# Designing an antibody Fv against a HicB-like antitoxin

The target is a HicB-like antitoxin domain-containing protein from Chloroflexota.

Target sequence: MSKLVIPVEIEPLEEGGYLAACDAIQGCHAEGETVAEALENLEDVARILLELRREDGLPFPENLQPLEPGAVIKAQLVVTVAE

Starting Fv, numbered sequentially along each chain: VH: EVQLVESGGGLVQPGGSLRLSCAASGFTFSDFIMNWVRQAPGKGLEWVGEIFKRRGVVTTHYAESVKGRFTISRDDSKNSLYLQMNSLKTEDTAVYYCARGVPIYGRGGVYRGPFDPWGQGTTVTVSS VL: DIVMTQTPLSLSVTPGQPASISCKSSQSVQTSSGYNLLNWVLQKPGQSPQRLIYEASIRASGVPDRFSGSGSGTDFTLKISRVEAEDVGVYYCMQGYSRVTFGQGTKLEIK

Backbone model:
């Protein structure tokens, strides 16, 4: 089992909820009601798509990096605060 | 290496029952939506139903033409998909395929991605 | 269920010439985030169906680049820029927005 770091973009949707996507992996997108759910869904999608690429004998996309000791993963959160 | 193999087809009289199996290999069976699709002689493809399991929840859906008569199940420990067909009609005569579906996670549910692979099919003939 | 309507139902094409197949859905198969859940499936004579195009326009692995898909919402098109003998078969559109449904199929033959 190896761990890969994938680049993710998250955007809010007009009708509510969030879209998470990884442009490095073709077809890698997922939605959720919260940012956390969108990310959990995307992780499942990414794992499946990478498995499918391996089945096809295709290399993993070049901008995916192994998670190295001492690596830092930077993230942003959406926080709701009272006025 | 990735394979789906159907079995259990045969000749059966109207009103009879038959159980189809689909043996999967070469992939993580539990990750995917599994489907049954049929094709009557000289006709197009007709989706029969689906089964998927996520986070402990098993969900099935059926085409209206088979609802109440057909039951889809899966045994992840045996990498196997099943179709139990009861109260068979002559209209159920077809080649039955299993197909692996890619889940697409949306808000409030699951969309269905492409089917790949498909099995070779097993023939069910319902005739008196 | 979403009804998928293909035109034409039959095509006879001279080798090397283009072919075009239309698929229309009775309601949109586009998600609120803009993804079109429309697939193209090919069934060659005597074979099981096989994946051709997904998300309206993405070619599956191993599919030649003479195949292209386009469209959005309810209107989709599959094009073959230069038909070859190996392209003979029945082409189906398939939606995954809700319970899966297929078009009637378009039979492609060589003249």

All structures and binding effects here are computed, not measured.

## The target's helix and neighbouring strands

Design 1 makes two substitutions, heavy Arg54→Leu in CDR-H2 and light Ile58→Thr in CDR-L2. The way I see it, this is a large predicted loss for binding. Heavy Arg54 hydrogen-bonds to target Asn41 and forms a salt bridge with target Asp44, and leucine can do neither. Light Thr58 also only grazes target Gln26, where isoleucine packs. I suspect the arginine matters more, but the pair cannot be separated. The start remains the reference, meaning the best design so far.

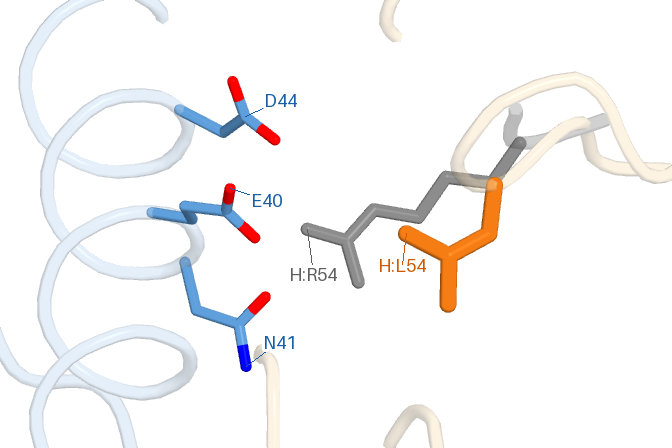
Heavy Arg54→Leu beside target Glu40, Asn41 and Asp44, with the old side chain gray, the new one orange and target residues blue. Only one of the repeated predictions is pictured each time, with dashes for its possible hydrogen bonds; the text follows the consensus of the predictions, so the two can differ.

Design 2 tries heavy Tyr105→Phe in CDR-H3 and light Tyr35→Phe in CDR-L1. Predicted outcome: likely tighter than the reference. Heavy Phe105 keeps the backbone hydrogen bond to target Glu31 and the packing against target Asn41, Asp44 and Val45. Light Phe35 still lies against target Leu19 and His29. The contacts show no obvious gain, though shedding hydroxyls with no target partner may make the rings cheaper to bury. Both substitutions carry forward.

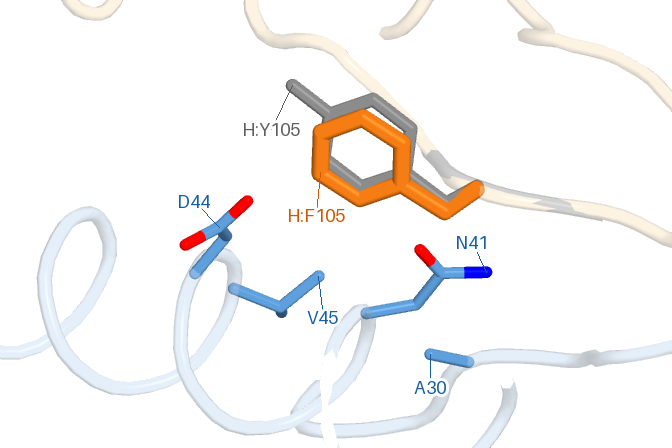
Heavy Tyr105→Phe among target Ala30, Asn41, Asp44 and Val45.

Design 3 pairs heavy Pro103→Leu in CDR-H3 with light Ser33→Asn in CDR-L1. Provided both are present, the binder's hold is expected to loosen sharply. Heavy Pro103 rests on target Ile48, whereas leucine finds no lasting contact and heavy Val102 meets that residue instead. Light Asn33 keeps serine's hydrogen bond to target Glu31 but leaves target Leu19. Heavy Thr28 also loses its hydrogen bonds to target Glu51, suggesting a wider shift. The reference stands.

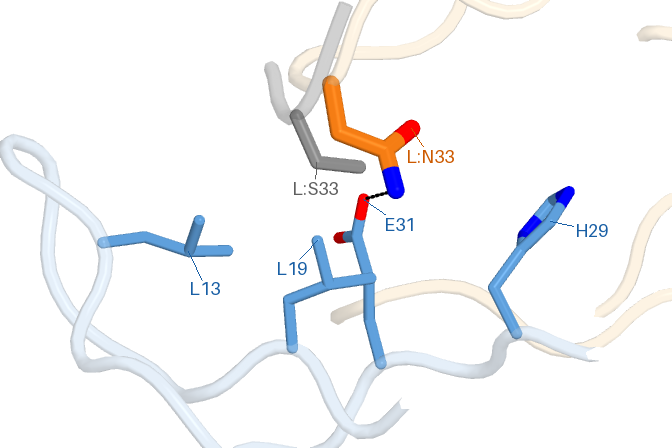
Light Ser33→Asn near target Leu13, Leu19, His29 and Glu31.

## Around target Glu31

Design 4 brings in heavy Arg107→Val in CDR-H3 and light Thr31→Leu in CDR-L1. The binder bearing them is predicted to engage the target more tightly than the reference does. Heavy Arg107 forms a salt bridge with target Glu33 and hydrogen-bonds to the backbone of target Glu15 and Gly16. Valine gives these up, keeps its backbone hydrogen bond to target Glu31 and packs against that residue. Light Leu31 packs there too, where threonine hardly reaches. Snug packing may be worth more here than polar contacts that compete with water. This becomes the reference.

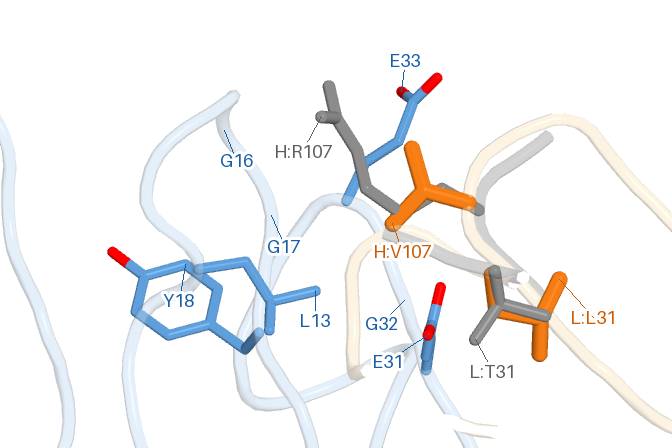
Heavy Arg107→Val and light Thr31→Leu with target Gly16, Gly17, Glu31 and Glu33.

Design 5 combines heavy Asp31→Gly in CDR-H1, heavy Val107→Asn and light Leu31→Ser. As I read the prediction, that is a large loss for binding. Glycine gives up aspartate's salt bridge to target Arg47 and most of its contact with target Ile48. Heavy Asn107 gains a hydrogen bond to the backbone of target Gly16, but neither it nor light Ser31 preserves the packing on target Glu31. Any of these losses could contribute, and nothing is kept.

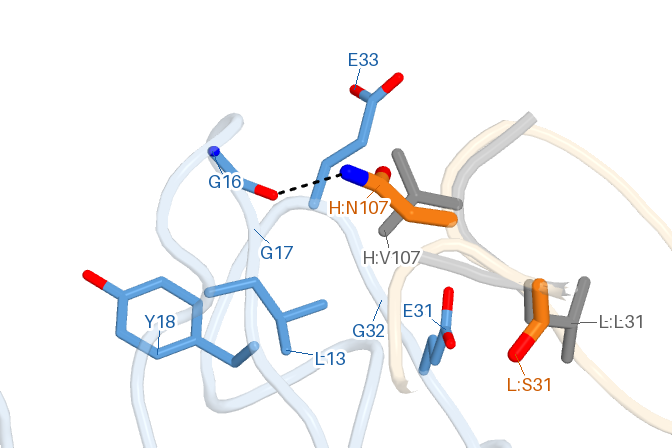
Heavy Val107→Asn and light Leu31→Ser with target Gly16, Glu31 and Glu33.

## The target's Gln26 loop and helix face

Design 6 makes heavy Arg112→Pro in CDR-H3 and light Ile58→Leu. Computed outcome: likely tighter than the reference. Light Leu58 settles against target Gln26, which isoleucine by now only brushes. Light Tyr54 and Ser61 gain hydrogen bonds to target Gln26 and Asp56 respectively, although CDR-L1 loses some contact with target Glu31. Neither residue at heavy 112 steadily touches the target, so any effect of proline may come through loop shape. Both substitutions carry forward.

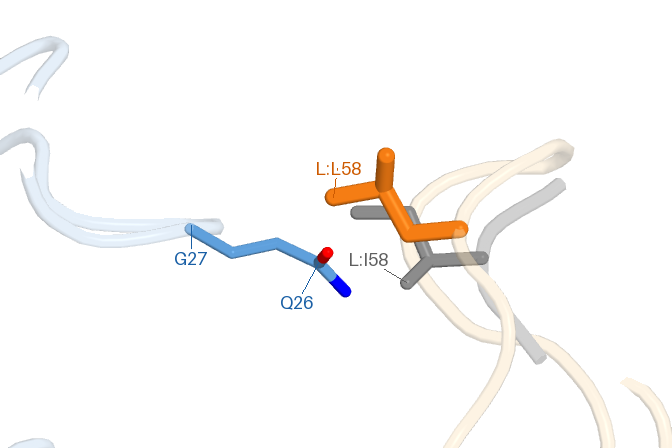
Light Ile58→Leu beside target Gln26 and Gly27.

Design 7 tries heavy Asp31→Ile, heavy Arg54→Thr and, in CDR-L2, light Ser61→Met. With these in place, the modelled hold loosens. Heavy Ile31 still meets target Ile48 but cannot pair with target Arg47, and heavy Thr54 loses arginine's bonds to target Asn41 and Asp44. Light Met61 trades a hydrogen bond to target Asp56 for packing on target Leu58. Heavy Arg55 picks up a salt bridge to target Asp44, apparently too little compensation. The reference stays.

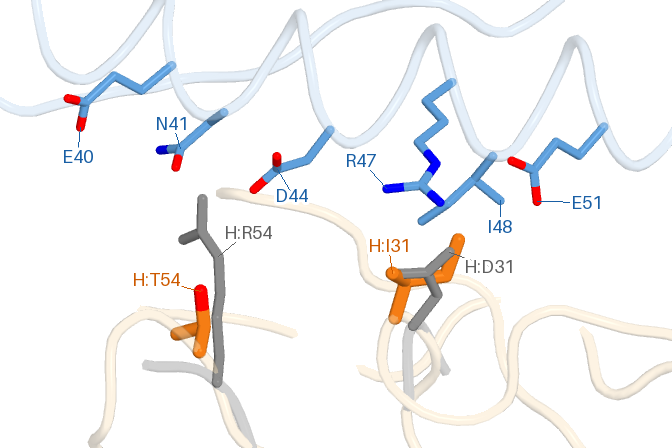
Heavy Asp31→Ile and Arg54→Thr along target Asn41, Asp44, Arg47 and Ile48.

Design 8 pairs heavy Asp31→Phe with heavy Phe105→Asn. This binder is predicted to engage the target far less tightly than the reference does. No reliable bound arrangement emerges, so its contacts are unknown. In the reference, heavy Asp31 pairs with target Arg47 and heavy Phe105 covers target Ala30, Asn41 and Val45, so the design plausibly removes two anchors at once. It is dropped.

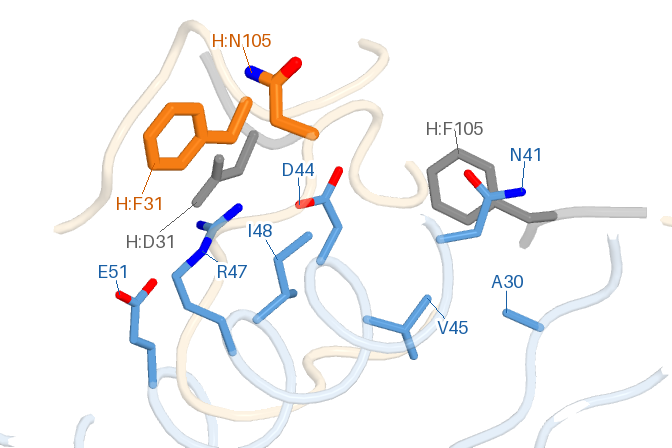
Heavy Phe105→Asn and Asp31→Phe, laid onto the reference's pose, near target Ala30, Asn41, Val45, Arg47 and Ile48.

## Target His29 and the helix around Ile48

Design 9 changes CDR-L2 with light Glu55→Leu and Leu58→Tyr. To my eye, the prediction is a loss for binding. Light Glu55 hydrogen-bonds to and packs against target His29, which leucine scarcely reaches. Light Tyr58 keeps the contact with target Gln26 and adds target Gly27, but that extra surface seems not to replace the polar bond. Neither substitution is kept.

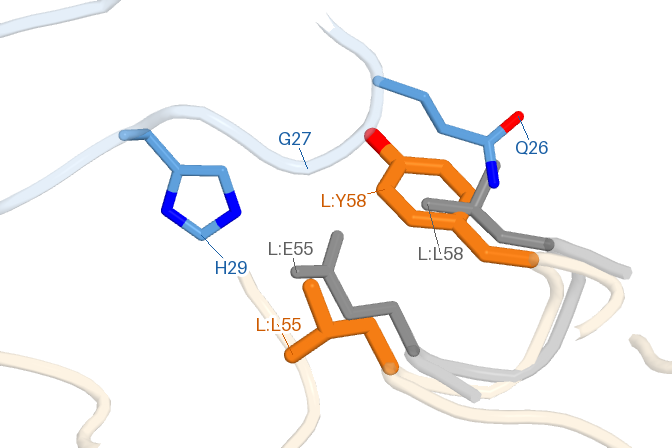
Light Leu58→Tyr and Glu55→Leu with target Gln26, Gly27 and His29.

Design 10 makes heavy Phe32→Trp in CDR-H1 and light Phe35→Ser. Predicted outcome: likely looser than the reference. Tryptophan sits on target Ile48 and Leu52 just as phenylalanine does, gaining no new partner. Light Ser35 loses target Leu19 and only skims target His29, so the missing ring is my likelier explanation. The reference is unchanged.

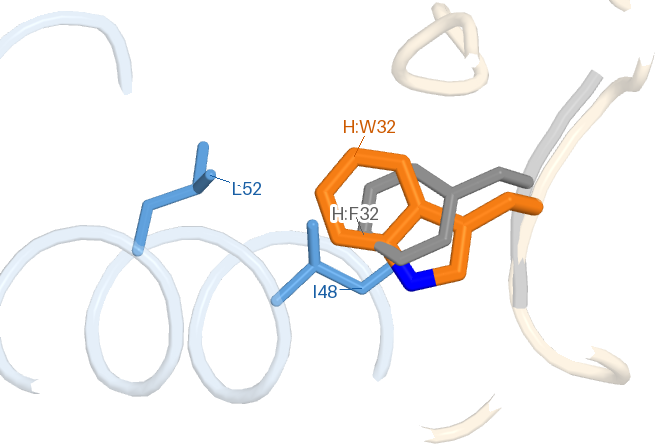
Heavy Phe32→Trp against target Ile48 and Leu52.

## CDR-H3 and its neighbours

Design 11 combines heavy Arg54→Lys, heavy Pro103→Asp and light Leu31→Asn. Provided all three are present, the hold is expected to weaken greatly. Lysine keeps the hydrogen bond to target Asn41 but, despite its charge, not the salt bridge to target Asp44. Heavy Asp103 leaves the nonpolar target Ile48, and light Asn31 loses an already faint contact. Heavy Phe105 and Val107 also lose their backbone hydrogen bonds to target Glu31, suggesting that CDR-H3 slips. Nothing carries forward.

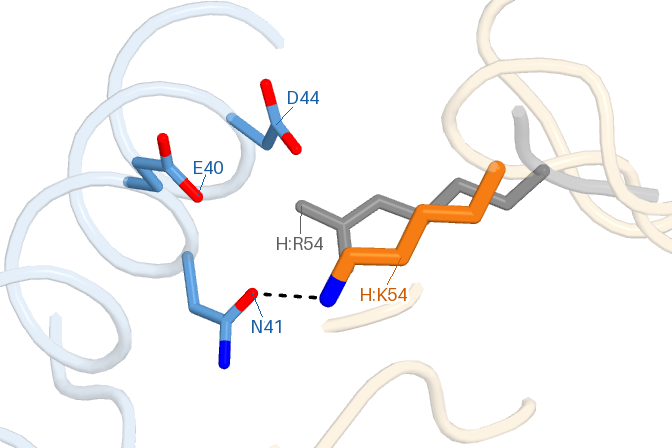
Heavy Arg54→Lys beside target Glu40, Asn41 and Asp44.

Design 12 tries heavy Val107→His with light Glu55→Ser. The binder bearing them is modelled as gripping much less tightly than the reference. Histidine loses both valine's backbone hydrogen bond and its packing at target Glu31, while the short serine loses glutamate's contact with target His29. Both chains thus give up attachments to one strand, which may explain the size of the drop. The reference stands.

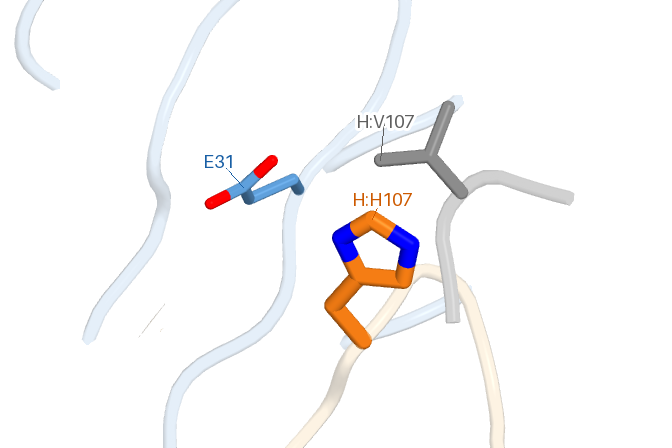
Heavy Val107→His at target Glu31, with the old binder laid onto the new pose.

Design 13 makes heavy Phe105→Leu and light Phe35→Leu. The way I see it, this is a predicted loss for binding. Heavy Leu105 keeps its backbone hydrogen bond and its packing on target Asn41 and Val45, but misses target Ala30. Light Leu35 keeps target His29 but misses target Leu19. At one or both sites, being nonpolar seems insufficient without a ring's reach. Both phenylalanines stay.

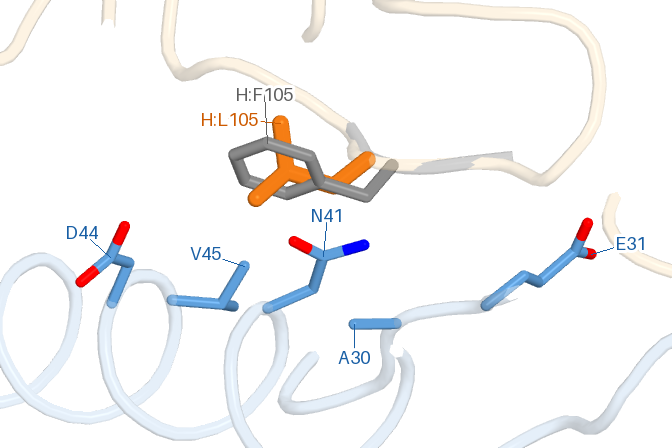
Heavy Phe105→Leu among target Ala30, Glu31, Asn41 and Val45.

Design 14 introduces heavy Gly101→Ala and Ile104→Val in CDR-H3, plus light Arg99→Pro in CDR-L3. Computed outcome: likely tighter than the reference. None of these positions has a lasting target contact before or after, so their own contacts cannot explain it. Elsewhere, light Leu31 regains packing on target Glu31 and light Ser33 regains a backbone hydrogen bond to it, perhaps through altered loop shape. This becomes the reference.

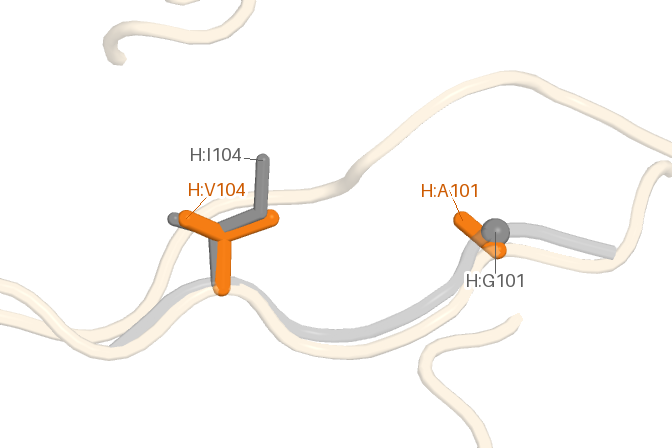
Heavy Ile104→Val and Gly101→Ala, with no target residue close enough to draw.

## The light chain at target Gln26

Design 15 pairs light Tyr54→Leu in the framework with light Arg59→Ser in CDR-L2. With both present, the predicted hold stays about the same. Tyrosine's hydrogen bond to target Gln26 disappears, as does arginine's glancing contact there, and neither replacement engages the target. Those contacts seem to contribute little. The reference is retained.

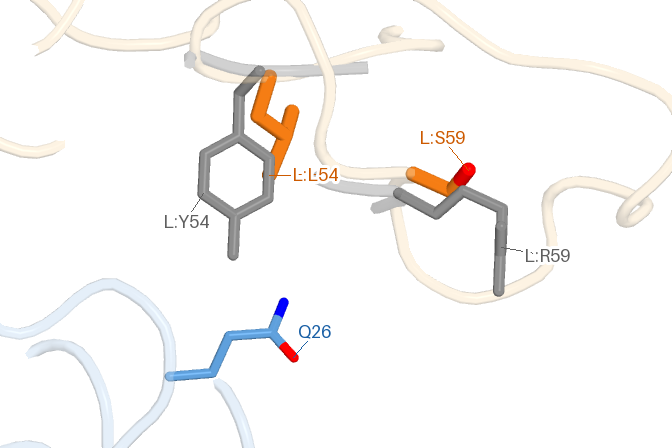
Light Arg59→Ser and Tyr54→Leu near target Gln26.

## The whole interface

Design 14 is the best overall and is predicted to bind far better than the start, with a confidently modelled interface. It carries heavy Gly101→Ala, Ile104→Val, Tyr105→Phe, Arg107→Val and Arg112→Pro, and light Thr31→Leu, Tyr35→Phe, Ile58→Leu and Arg99→Pro.

Its sequence: VH: EVQLVESGGGLVQPGGSLRLSCAASGFTFSDFIMNWVRQAPGKGLEWVGEIFKRRGVVTTHYAESVKGRFTISRDDSKNSLYLQMNSLKTEDTAVYYCARAVPVFGVGGVYPGPFDPWGQGTTVTVSS VL: DIVMTQTPLSLSVTPGQPASISCKSSQSVQLSSGFNLLNWVLQKPGQSPQRLIYEASLRASGVPDRFSGSGSGTDFTLKISRVEAEDVGVYYCMQGYSPVTFGQGTKLEIK

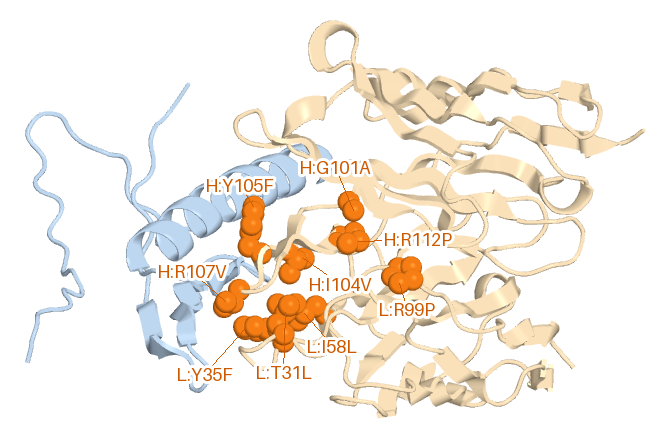
The final complex, with the target pale blue, the binder pale orange and side chains that differ from the start as orange spheres.

Since substitutions always come in groups, preferences at single positions are inferences. Along the target's strands, the predictions favor phenylalanine at heavy 105 and light 35, and a hydrogen-bonding glutamate at light 55 for target His29. Around target Glu31, they favor nonpolar packing from heavy Val107 and light Leu31, a small polar light Ser33, and intact backbone hydrogen bonds from CDR-H3.

Along the helix, they favor matched charges, with heavy Arg54 facing target Asp44 and heavy Asp31 facing target Arg47, while heavy Phe32 and Pro103 cover target Ile48. Heavy Arg55, heavy Arg100 and light Arg51 also pair with acidic target residues, though no design tests them.

The predictions argue against trading the tested salt bridges for hydrophobic bulk, shrinking the two rings at the strands, or replacing heavy Pro103. They leave room for changes at loop positions that do not touch the target, including proline at heavy 112 and light 99.